The target was a PqqD family peptide modification chaperone from Dechloromonas agitata, possibly just one domain of the protein. The site was a mostly helical surface where nonpolar side chains lay among acidic ones, and the binder was a 114-residue nanobody.

Target sequence: MAHLRADAEILWREVDEGWIRFDTFSGTTLLLSPLARFVLSAIDESAEALSPAQIVELVLAEEGDADPADCFVEVESTLQILSGAELIEPCRL

Starting nanobody: QVQLQESGGGLVQAGGSLRLSCAASGSPISLLTAGWYRQAPGKQREFVAISGLLVTYYAGSVKGRFTISRDNAKNTVYLQMNSLEPEDTAVYYCNVRDGDDQYWGQGTQVTVSA

Co-folded model of the target and the binder:
């Protein structure tokens, strides 16, 4: 299950490639794809931790006719990136 | 280059079970994303199940009835199909993803009679 870490003040800026996220506590700057921004927002807005399958469902609701397998692959990669950047805790097996 | 061979299809009555196998060669499946698709006559190929490195995902129509699994020692991916319905009748294809590359088997026929 994935959920947001509690963090200090975060600054956001939209750019052509997606979103720049600056964490004023750590000084870390990240470029997030639109999918990564969407996934992070969905996790932040959820009262409970979301599974990877639940996140895939949310993305498919936005993308319409996308191949669910393509969506799954991109979501899995995105979650790995977010977890590696310590923005979420990894889903447990 | 990954080569895939499906097996285990056949004719089964509604409510029955089948286990499909997808034997891979050329690369260890433990490093790859593997999945199953199906295509019924006159329809587009549709997603069934996918096993990533950490998690699995299923089409809503098969969730709870089908289970994807792996045997890394045999380099084989499985699809256990329970509570089969006539609507599950299709050619089932194994799919493996290695980065941007996708590999497909030739398919195995599953026919579910009422």
């Amino acid at each position: 299950m994935a959920h947001l870490r509690a963090d200090a003040e975060i600054l956001w800026r939209e750019v052509d490639e997606g979103w720049i996220r600056f964490d004023t506590f750590s000084g870390t700057t990240l470029l997030l794809s639109p999918l990564a921004r969407f996934v992070l927002s969905a996790i932040d807005e959820s009262a409970e931790a979301l599974s990877p399958a639940q996140i895939v469902e949310l993305v498919l609701a936005e993308e319409g006719d996308a191949d669910p397998a393509d969506c799954f692959v991109e979501v899995e990669s995105t979650l790995q990136i977010l977890s590696g950047a310590e923005l979420i805790e990894p889903c447990r097996l | 280059q990954v080569q895939l061979q499906e097996s285990g299809g056949g004719l089964v009555q509604a409510g029955g079970s089948l286990r499909l196998s997808c034997a891979a060669s050329g690369s260890p499946i433990s490093l790859l994303t593997a999945g199953w698709y199906r295509q019924a006559p006159g329809k587009q190929r549709e997603f069934v199940a996918i096993s990533g490195l950490l998690v699995t995902y299923y089409a809503g129509s098969v969730k709870g009835r089908f289970t994807i699994s792996r045997d890394n020692a045999k380099n084989t991916v499985y699809l256990q199909m329970n509570s089969l319905e006539p609507e599950d009748t299709a050619v089932y294809y194994c799919n493996v993803r290695d980065g941007d590359d996708q590999y497909w088997g030739q398919g195995t026929q599953v026919t579910v009679s009422a």

Every structure and every effect on binding was computed, and none was measured. Numbering runs sequentially along each chain rather than by an antibody scheme, and all mutations were in the binder.

At the start, the binder's CDR2 loop covered the target's Phe72. Its framework residues Tyr37 and Phe47 met the target's Asp67, Pro68 and Ala69, while Arg97 in CDR3 formed a salt bridge with the target's Asp70. Each design was built on the running best and compared with it.

The first design carried Tyr57Met in CDR2, and its predicted affinity fell below the start's. Tyr57 had lain against the target's Ala53, Val56, Glu57 and Phe72 and hydrogen-bonded to Glu57. Methionine is hydrophobic but has neither ring nor hydroxyl, which probably explained the loss, although the variant could not be placed reliably on the target.

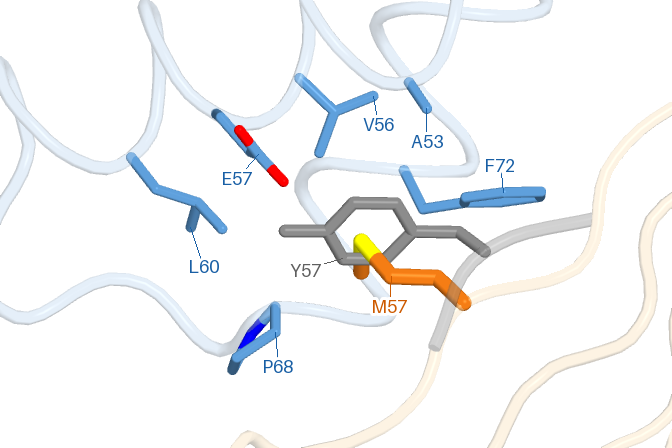
Tyr57Met near the target's Val56, Glu57 and Phe72, with the old side chain gray, the new one orange and target residues blue. Each close-up shows one of several predicted models, with close polar atoms joined by dashes; some don't hold up in repeat predictions, and the text doesn't count them.

With Thr33Trp/Ile50Leu/Leu54Asn/Thr56Asp, the binder was expected to bind less tightly. Ile50 in CDR2 had rested on the target's Ala69 and Phe72, whereas Thr33 in CDR1 and the other two CDR2 residues only grazed the surface. No dependable pose emerged, so the bulky tryptophan and the extra charge remained only suspects.

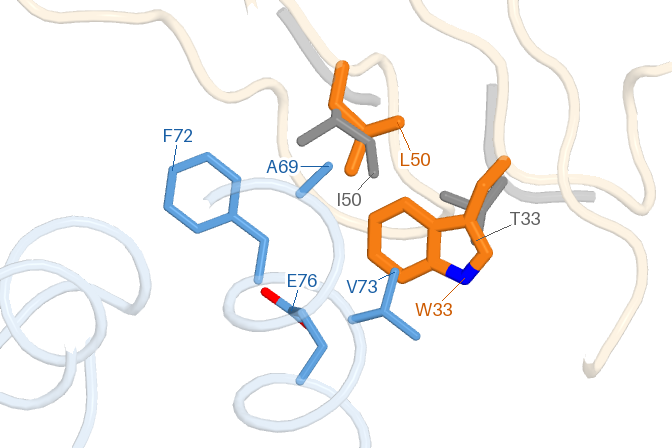
Ile50Leu and Thr33Trp beside the target's Ala69, Phe72, Val73 and Glu76.

With Val55Arg/Arg97Phe installed, the nanobody was predicted to be a far inferior binder. Val55 in CDR2 had touched the target's Pro52 and Phe72. The new pose was uncertain, but one mutation put a charge at this nonpolar contact and the other removed the charge that paired with the target's Asp70.

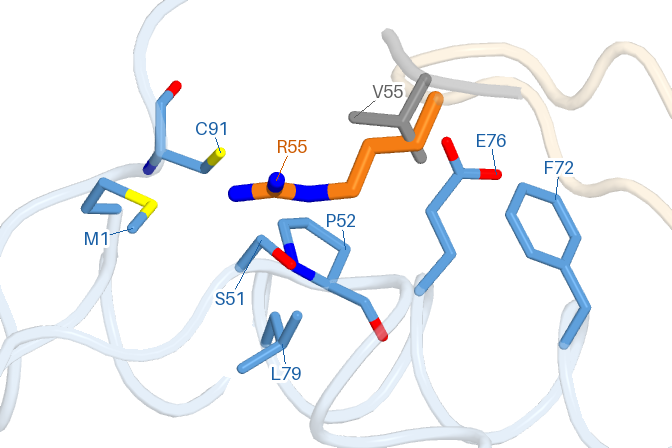
Val55Arg, overlaid on the earlier pose, near the target's Pro52, Phe72 and Leu79.

Computed against the running best, Ile50Phe/Leu54Phe/Tyr57Met/Arg97Lys was strongly negative for binding. It repeated the unfavorable methionine and gave no trustworthy complex. Phenylalanine may also have crowded the target's Ala69 and Phe72, and lysine kept arginine's charge without its broad hydrogen-bonding head.

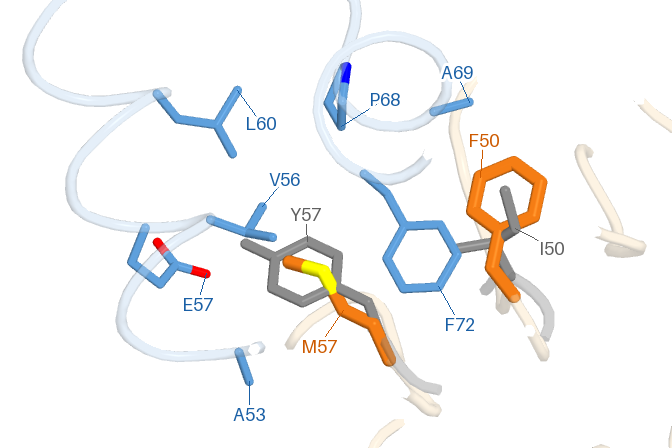
Tyr57Met and Ile50Phe near the target's Val56, Glu57, Ala69 and Phe72.

Under Leu53Asp/Leu54Tyr, both in CDR2, the modelled complex stayed about as strong as before. Asp53 kept leucine's backbone hydrogen bond to the target's Glu76 and added a bond to Gln80, while position 54 still only brushed the target's Glu76 and Leu93. An acid close to Glu76 may have offset the new bond. The starting design remained the running best.

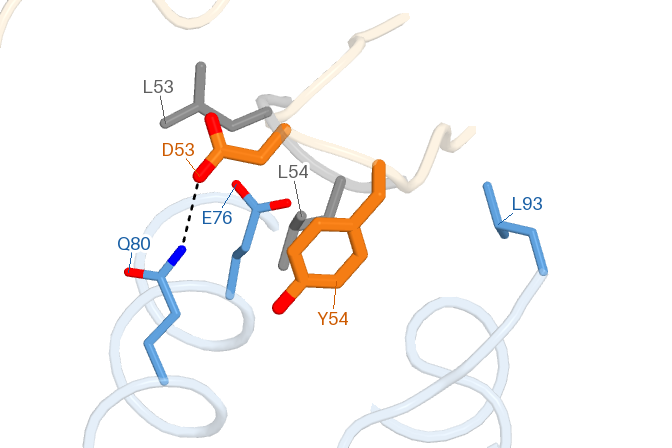
Leu53Asp and Leu54Tyr by the target's Glu76, Gln80 and Leu93.

Relative to the running best, Leu31Asp/Leu53Thr/Val55Tyr/Thr56Tyr was predicted to favor complex formation. Tyr55 kept valine's contacts with the target's Pro52 and Phe72, reached on to Glu76, Leu79 and Leu93, and made a backbone hydrogen bond to Glu76. Thr53 retained its own backbone bond, position 56 stayed marginal, and position 31 in CDR1 still had no lasting contact. Elsewhere, the binder's Tyr57 reached the target's Pro68, and Arg97 gained a salt bridge to Asp67.

The larger ring at 55 was a plausible cause, though it was not tested alone. All four mutations were carried forward.

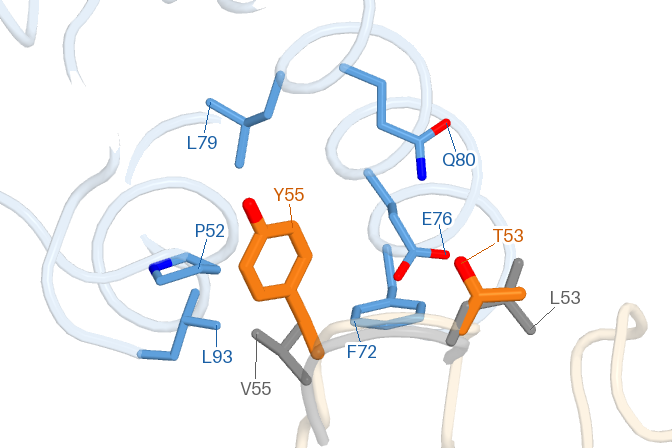
Val55Tyr and Leu53Thr with the target's Pro52, Phe72, Glu76, Leu79 and Leu93.

For Ile50Met, predicted affinity was diminished versus the running best. Methionine met the target's Ala69 and Phe72 just as isoleucine had, and the binder's Thr33 and Tyr37 even gained packing, so the contacts did not explain the result. A stiff, branched side chain may simply have fitted better than a flexible one.

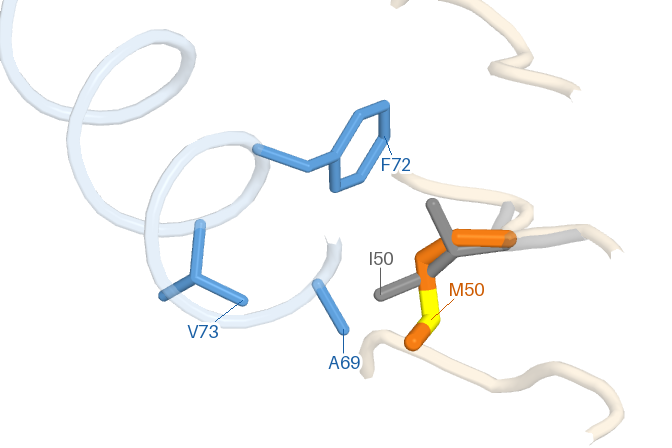
Ile50Met against the target's Ala69, Phe72 and Val73.

With Thr33Leu/Leu54Met/Tyr55Arg/Tyr56Arg, the binder was expected to bind much less tightly, and its placement was unresolved. Arginine replaced the ring that had spanned the target's Pro52, Phe72 and Leu79. Positive charge can look attractive near an acidic target, but this patch was largely nonpolar and probably suited it poorly.

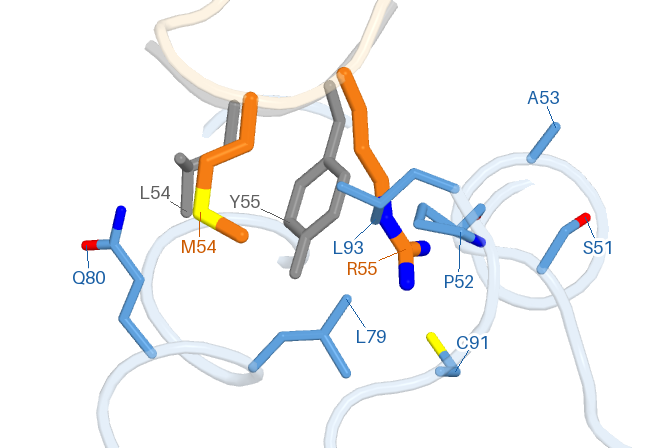
Tyr55Arg and Leu54Met, overlaid on the earlier pose, near the target's Pro52, Leu79 and Gln80.

Ile50Leu/Ser51Ala/Gly52Lys/Thr53Ile, four consecutive CDR2 mutations, made for a far poorer predicted binder. Ser51 and Gly52 had made only glancing contact with the target's Phe72, beside Thr53's backbone bond to Glu76. Glycine needs little room and permits unusual backbone angles, so lysine may have distorted the loop, but there was no reliable structure to check.

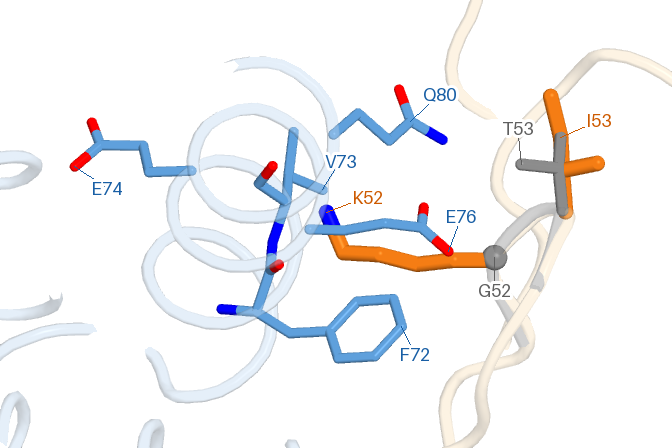
Thr53Ile and Gly52Lys, overlaid on the earlier pose, by the target's Phe72, Glu76 and Gln80.

The computed outcome of Tyr56Val/Tyr57Gly was strongly negative for binding. Position 56 skimmed the target's Phe72 before and after. Glycine at 57, however, gave up the hydrogen bond to the target's Glu57 and the packing from Ala53 to Pro68, leaving a faint touch on Phe72. The binder's Arg97 also lost its bridge to Asp67.

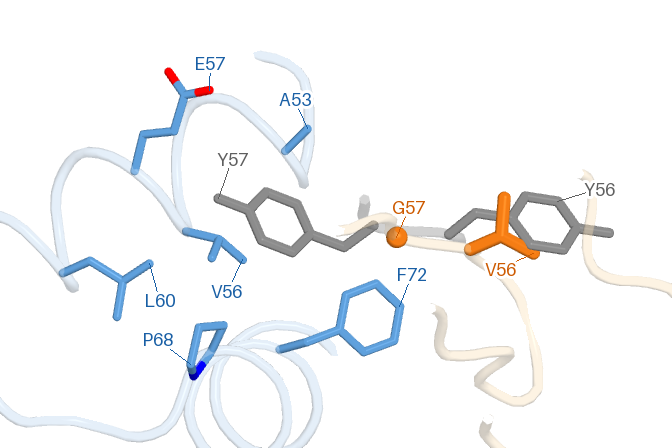
Tyr57Gly and Tyr56Val near the target's Val56, Glu57, Leu60 and Phe72.

Owing to Ile50Arg/Tyr55His/Tyr57Phe/Arg97His, the modelled complex weakened greatly. Four well-engaged residues changed, and no convincing pose remained. Position 50 brought charge to a nonpolar contact, 55 had a smaller ring, 57 lacked its hydroxyl, and the mostly neutral histidine at 97 was a poor partner for the target's aspartates. Any of these could have contributed.

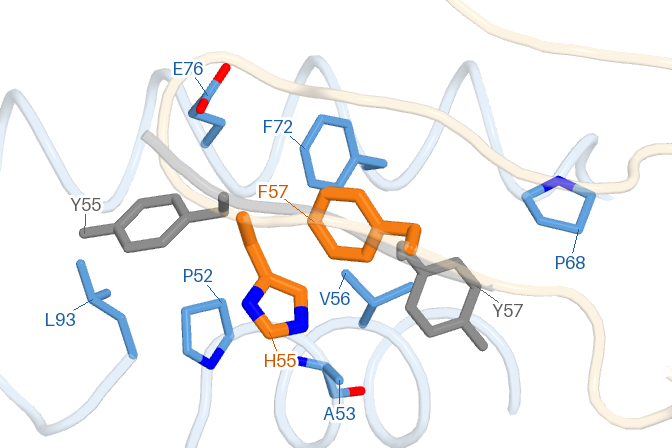
Tyr55His and Tyr57Phe, overlaid on the earlier pose, near the target's Pro52, Val56, Phe72 and Glu76.

Compared with the running best, Tyr56Gln/Tyr57Gly was predicted to disfavor complex formation. Glycine again vacated the surface around the target's Val56 and Glu57, and Gln56 stayed peripheral. The binder's Tyr37 and Arg97 both lost their bonds to the target's Asp67. The contacts did not show why the drop was smaller than with valine at 56.

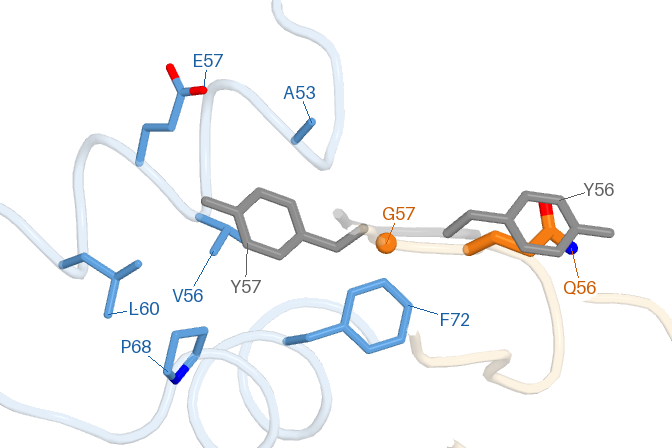
Tyr57Gly and Tyr56Gln near the target's Ala53, Val56, Glu57 and Phe72.

For Thr33Pro in CDR1, predicted affinity improved over the running best. Threonine had only grazed the target's Val73 and Glu76, whereas proline packed against Val73, and the binder's Thr53 gained a hydrogen bond to the target's Gln80. The compact nonpolar ring probably suited valine and may have steadied the loop. This became the running best.

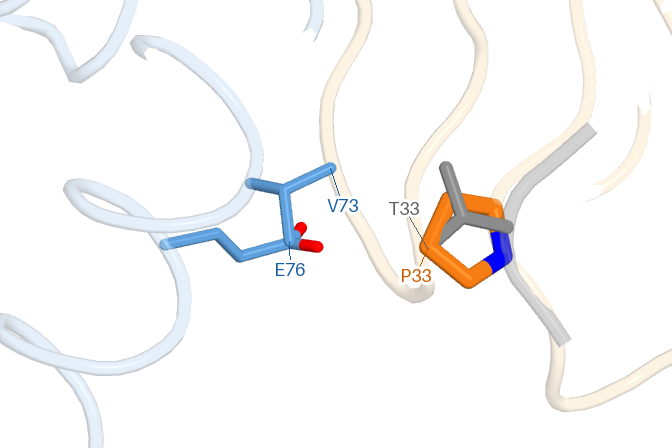
Thr33Pro beside the target's Val73 and Glu76.

With Pro33Thr/Thr53Ile/Tyr55Val/Tyr56Thr, the binder was expected to bind far less tightly. Position 33 lost its packing on the target's Val73, Ile53 made no hydrogen bond to Glu76 or Gln80, and Val55 reached only Pro52 and Phe72. The backbone bonds from binder positions 54 and 55 to Glu76 vanished too, suggesting that this stretch of CDR2 held on as a unit. Position 56 remained marginal.

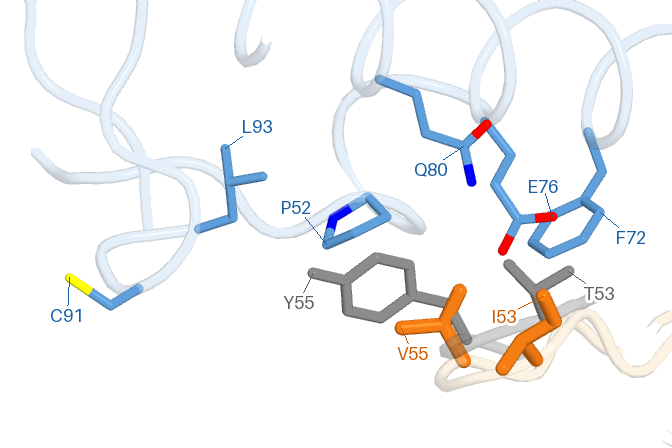
Tyr55Val and Thr53Ile with the target's Pro52, Phe72, Glu76 and Gln80.

With Tyr56Thr/Asp100Ser installed, the nanobody was predicted to be a superior binder. Position 56 still only skimmed the target's Phe72, and position 100 in CDR3 had no stable contact either way. Elsewhere, the binder's Thr53 added a hydrogen bond to Glu76 and Leu54 settled against Gln80, while Tyr57 left Pro68. The benefit seemed indirect, perhaps from loop adjustment or from less negative charge near an acidic target. Both mutations were kept.

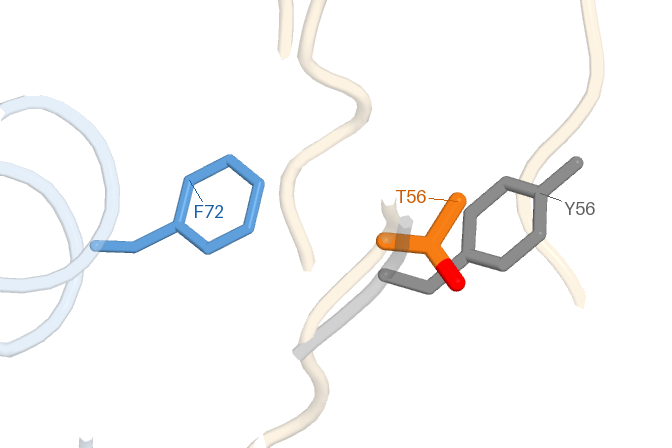
Tyr56Thr next to the target's Phe72.

Computed against this running best, Pro33Lys/Leu54Ile/Tyr57Glu/Arg97Lys was very unfavorable for binding, with no credible pose. It replaced residues that had contacted the target's Val73, Gln80, Glu57 and both aspartates. Glutamate at binder position 57 would likely have repelled the target's Glu57, besides lacking the ring.

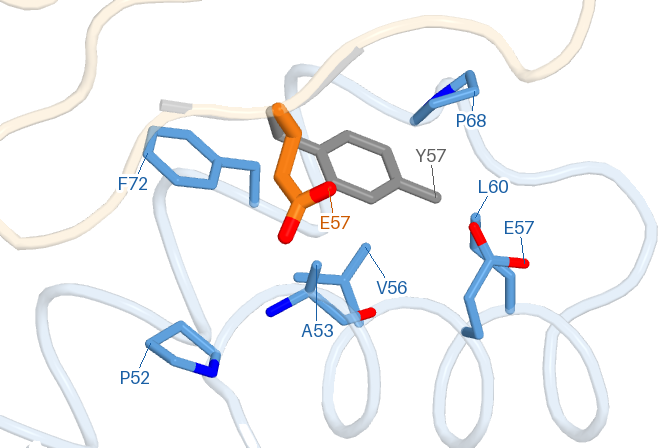
Tyr57Glu, overlaid on the earlier pose, near the target's Val56, Glu57 and Phe72.

Under Gly52Ala/Thr53Asn/Tyr57Gly/Arg97Tyr, the modelled complex weakened sharply and its geometry was uncertain. The first two mutations altered the turn facing the target's Glu76, and glycine again removed the ring at 57. Uncharged tyrosine could not have replaced Arg97's salt bridges to the target's Asp67 and Asp70.

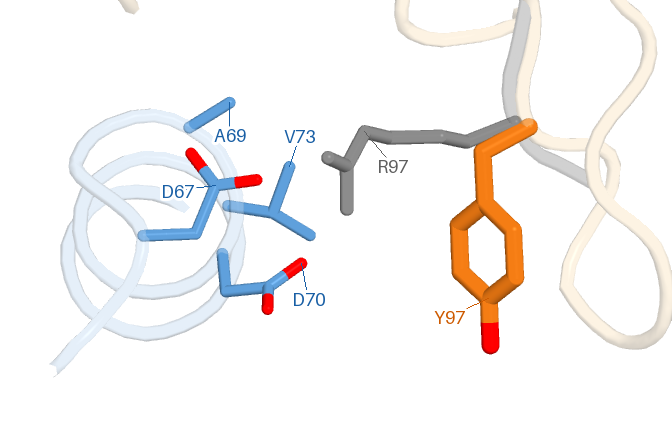
Arg97Tyr, overlaid on the earlier pose, by the target's Asp67, Ala69 and Asp70.

Relative to the running best, Ile50Thr/Leu54Tyr/Tyr55Lys/Tyr57Arg was predicted to disfavor complex formation strongly. Three CDR2 side chains that had surrounded the target's Phe72 became polar or charged. No firm pose was found, but any attraction to the nearby glutamates apparently failed to repay the lost packing.

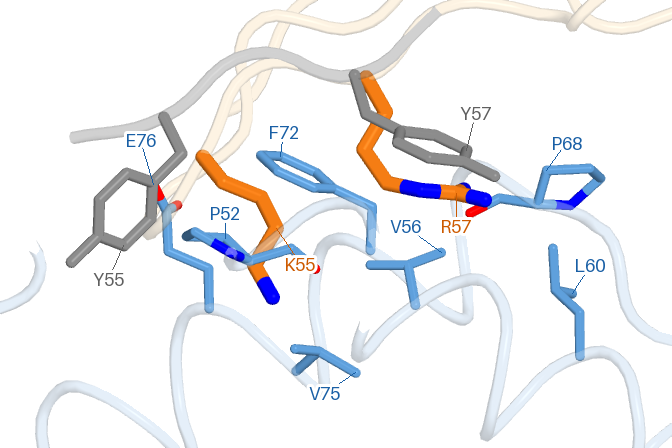
Tyr57Arg and Tyr55Lys, overlaid on the earlier pose, near the target's Pro52, Val56, Phe72 and Glu76.

The best design overall therefore carried Leu31Asp/Thr33Pro/Leu53Thr/Val55Tyr/Asp100Ser, with position 56 back at its original threonine. It was predicted to bind far better than the start, with moderate confidence in the modelled interface.

Final sequence: QVQLQESGGGLVQAGGSLRLSCAASGSPISDLPAGWYRQAPGKQREFVAISGTLYTYYAGSVKGRFTISRDNAKNTVYLQMNSLEPEDTAVYYCNVRDGSDQYWGQGTQVTVSA

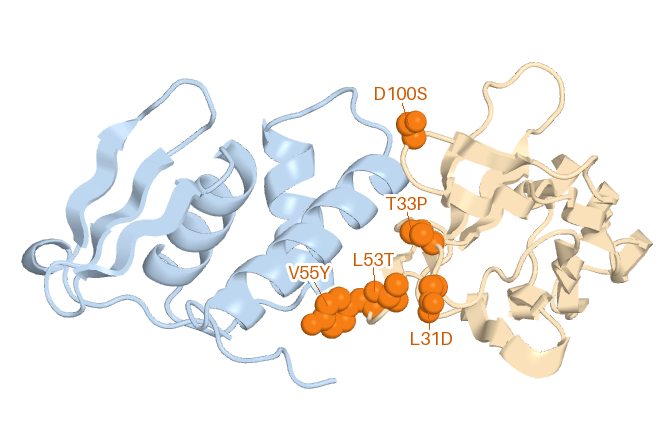
The final complex, with the target pale blue, the binder pale orange and side chains that differ from the start as orange spheres.

The predictions favored a binder that surrounded the target's Phe72 with branched Ile50 and aromatic Tyr55 and Tyr57, the last also hydrogen-bonding to the target's Glu57. They favored compact Pro33 against Val73, and a small polar Thr53 bonding to Glu76 and Gln80, with the backbone of binder residues 53 to 55 holding Glu76. At the other end, Arg97 paired with the target's Asp67 and Asp70, beside framework Tyr37 and Phe47, which were never varied. Position 56 needed no large side chain.

The changes to avoid were replacing Tyr57 and putting methionine at 50. Designs that placed charge at 50 or 55, enlarged Gly52 or replaced Arg97 also fared badly in the predictions, although those mutations were only ever tested alongside others.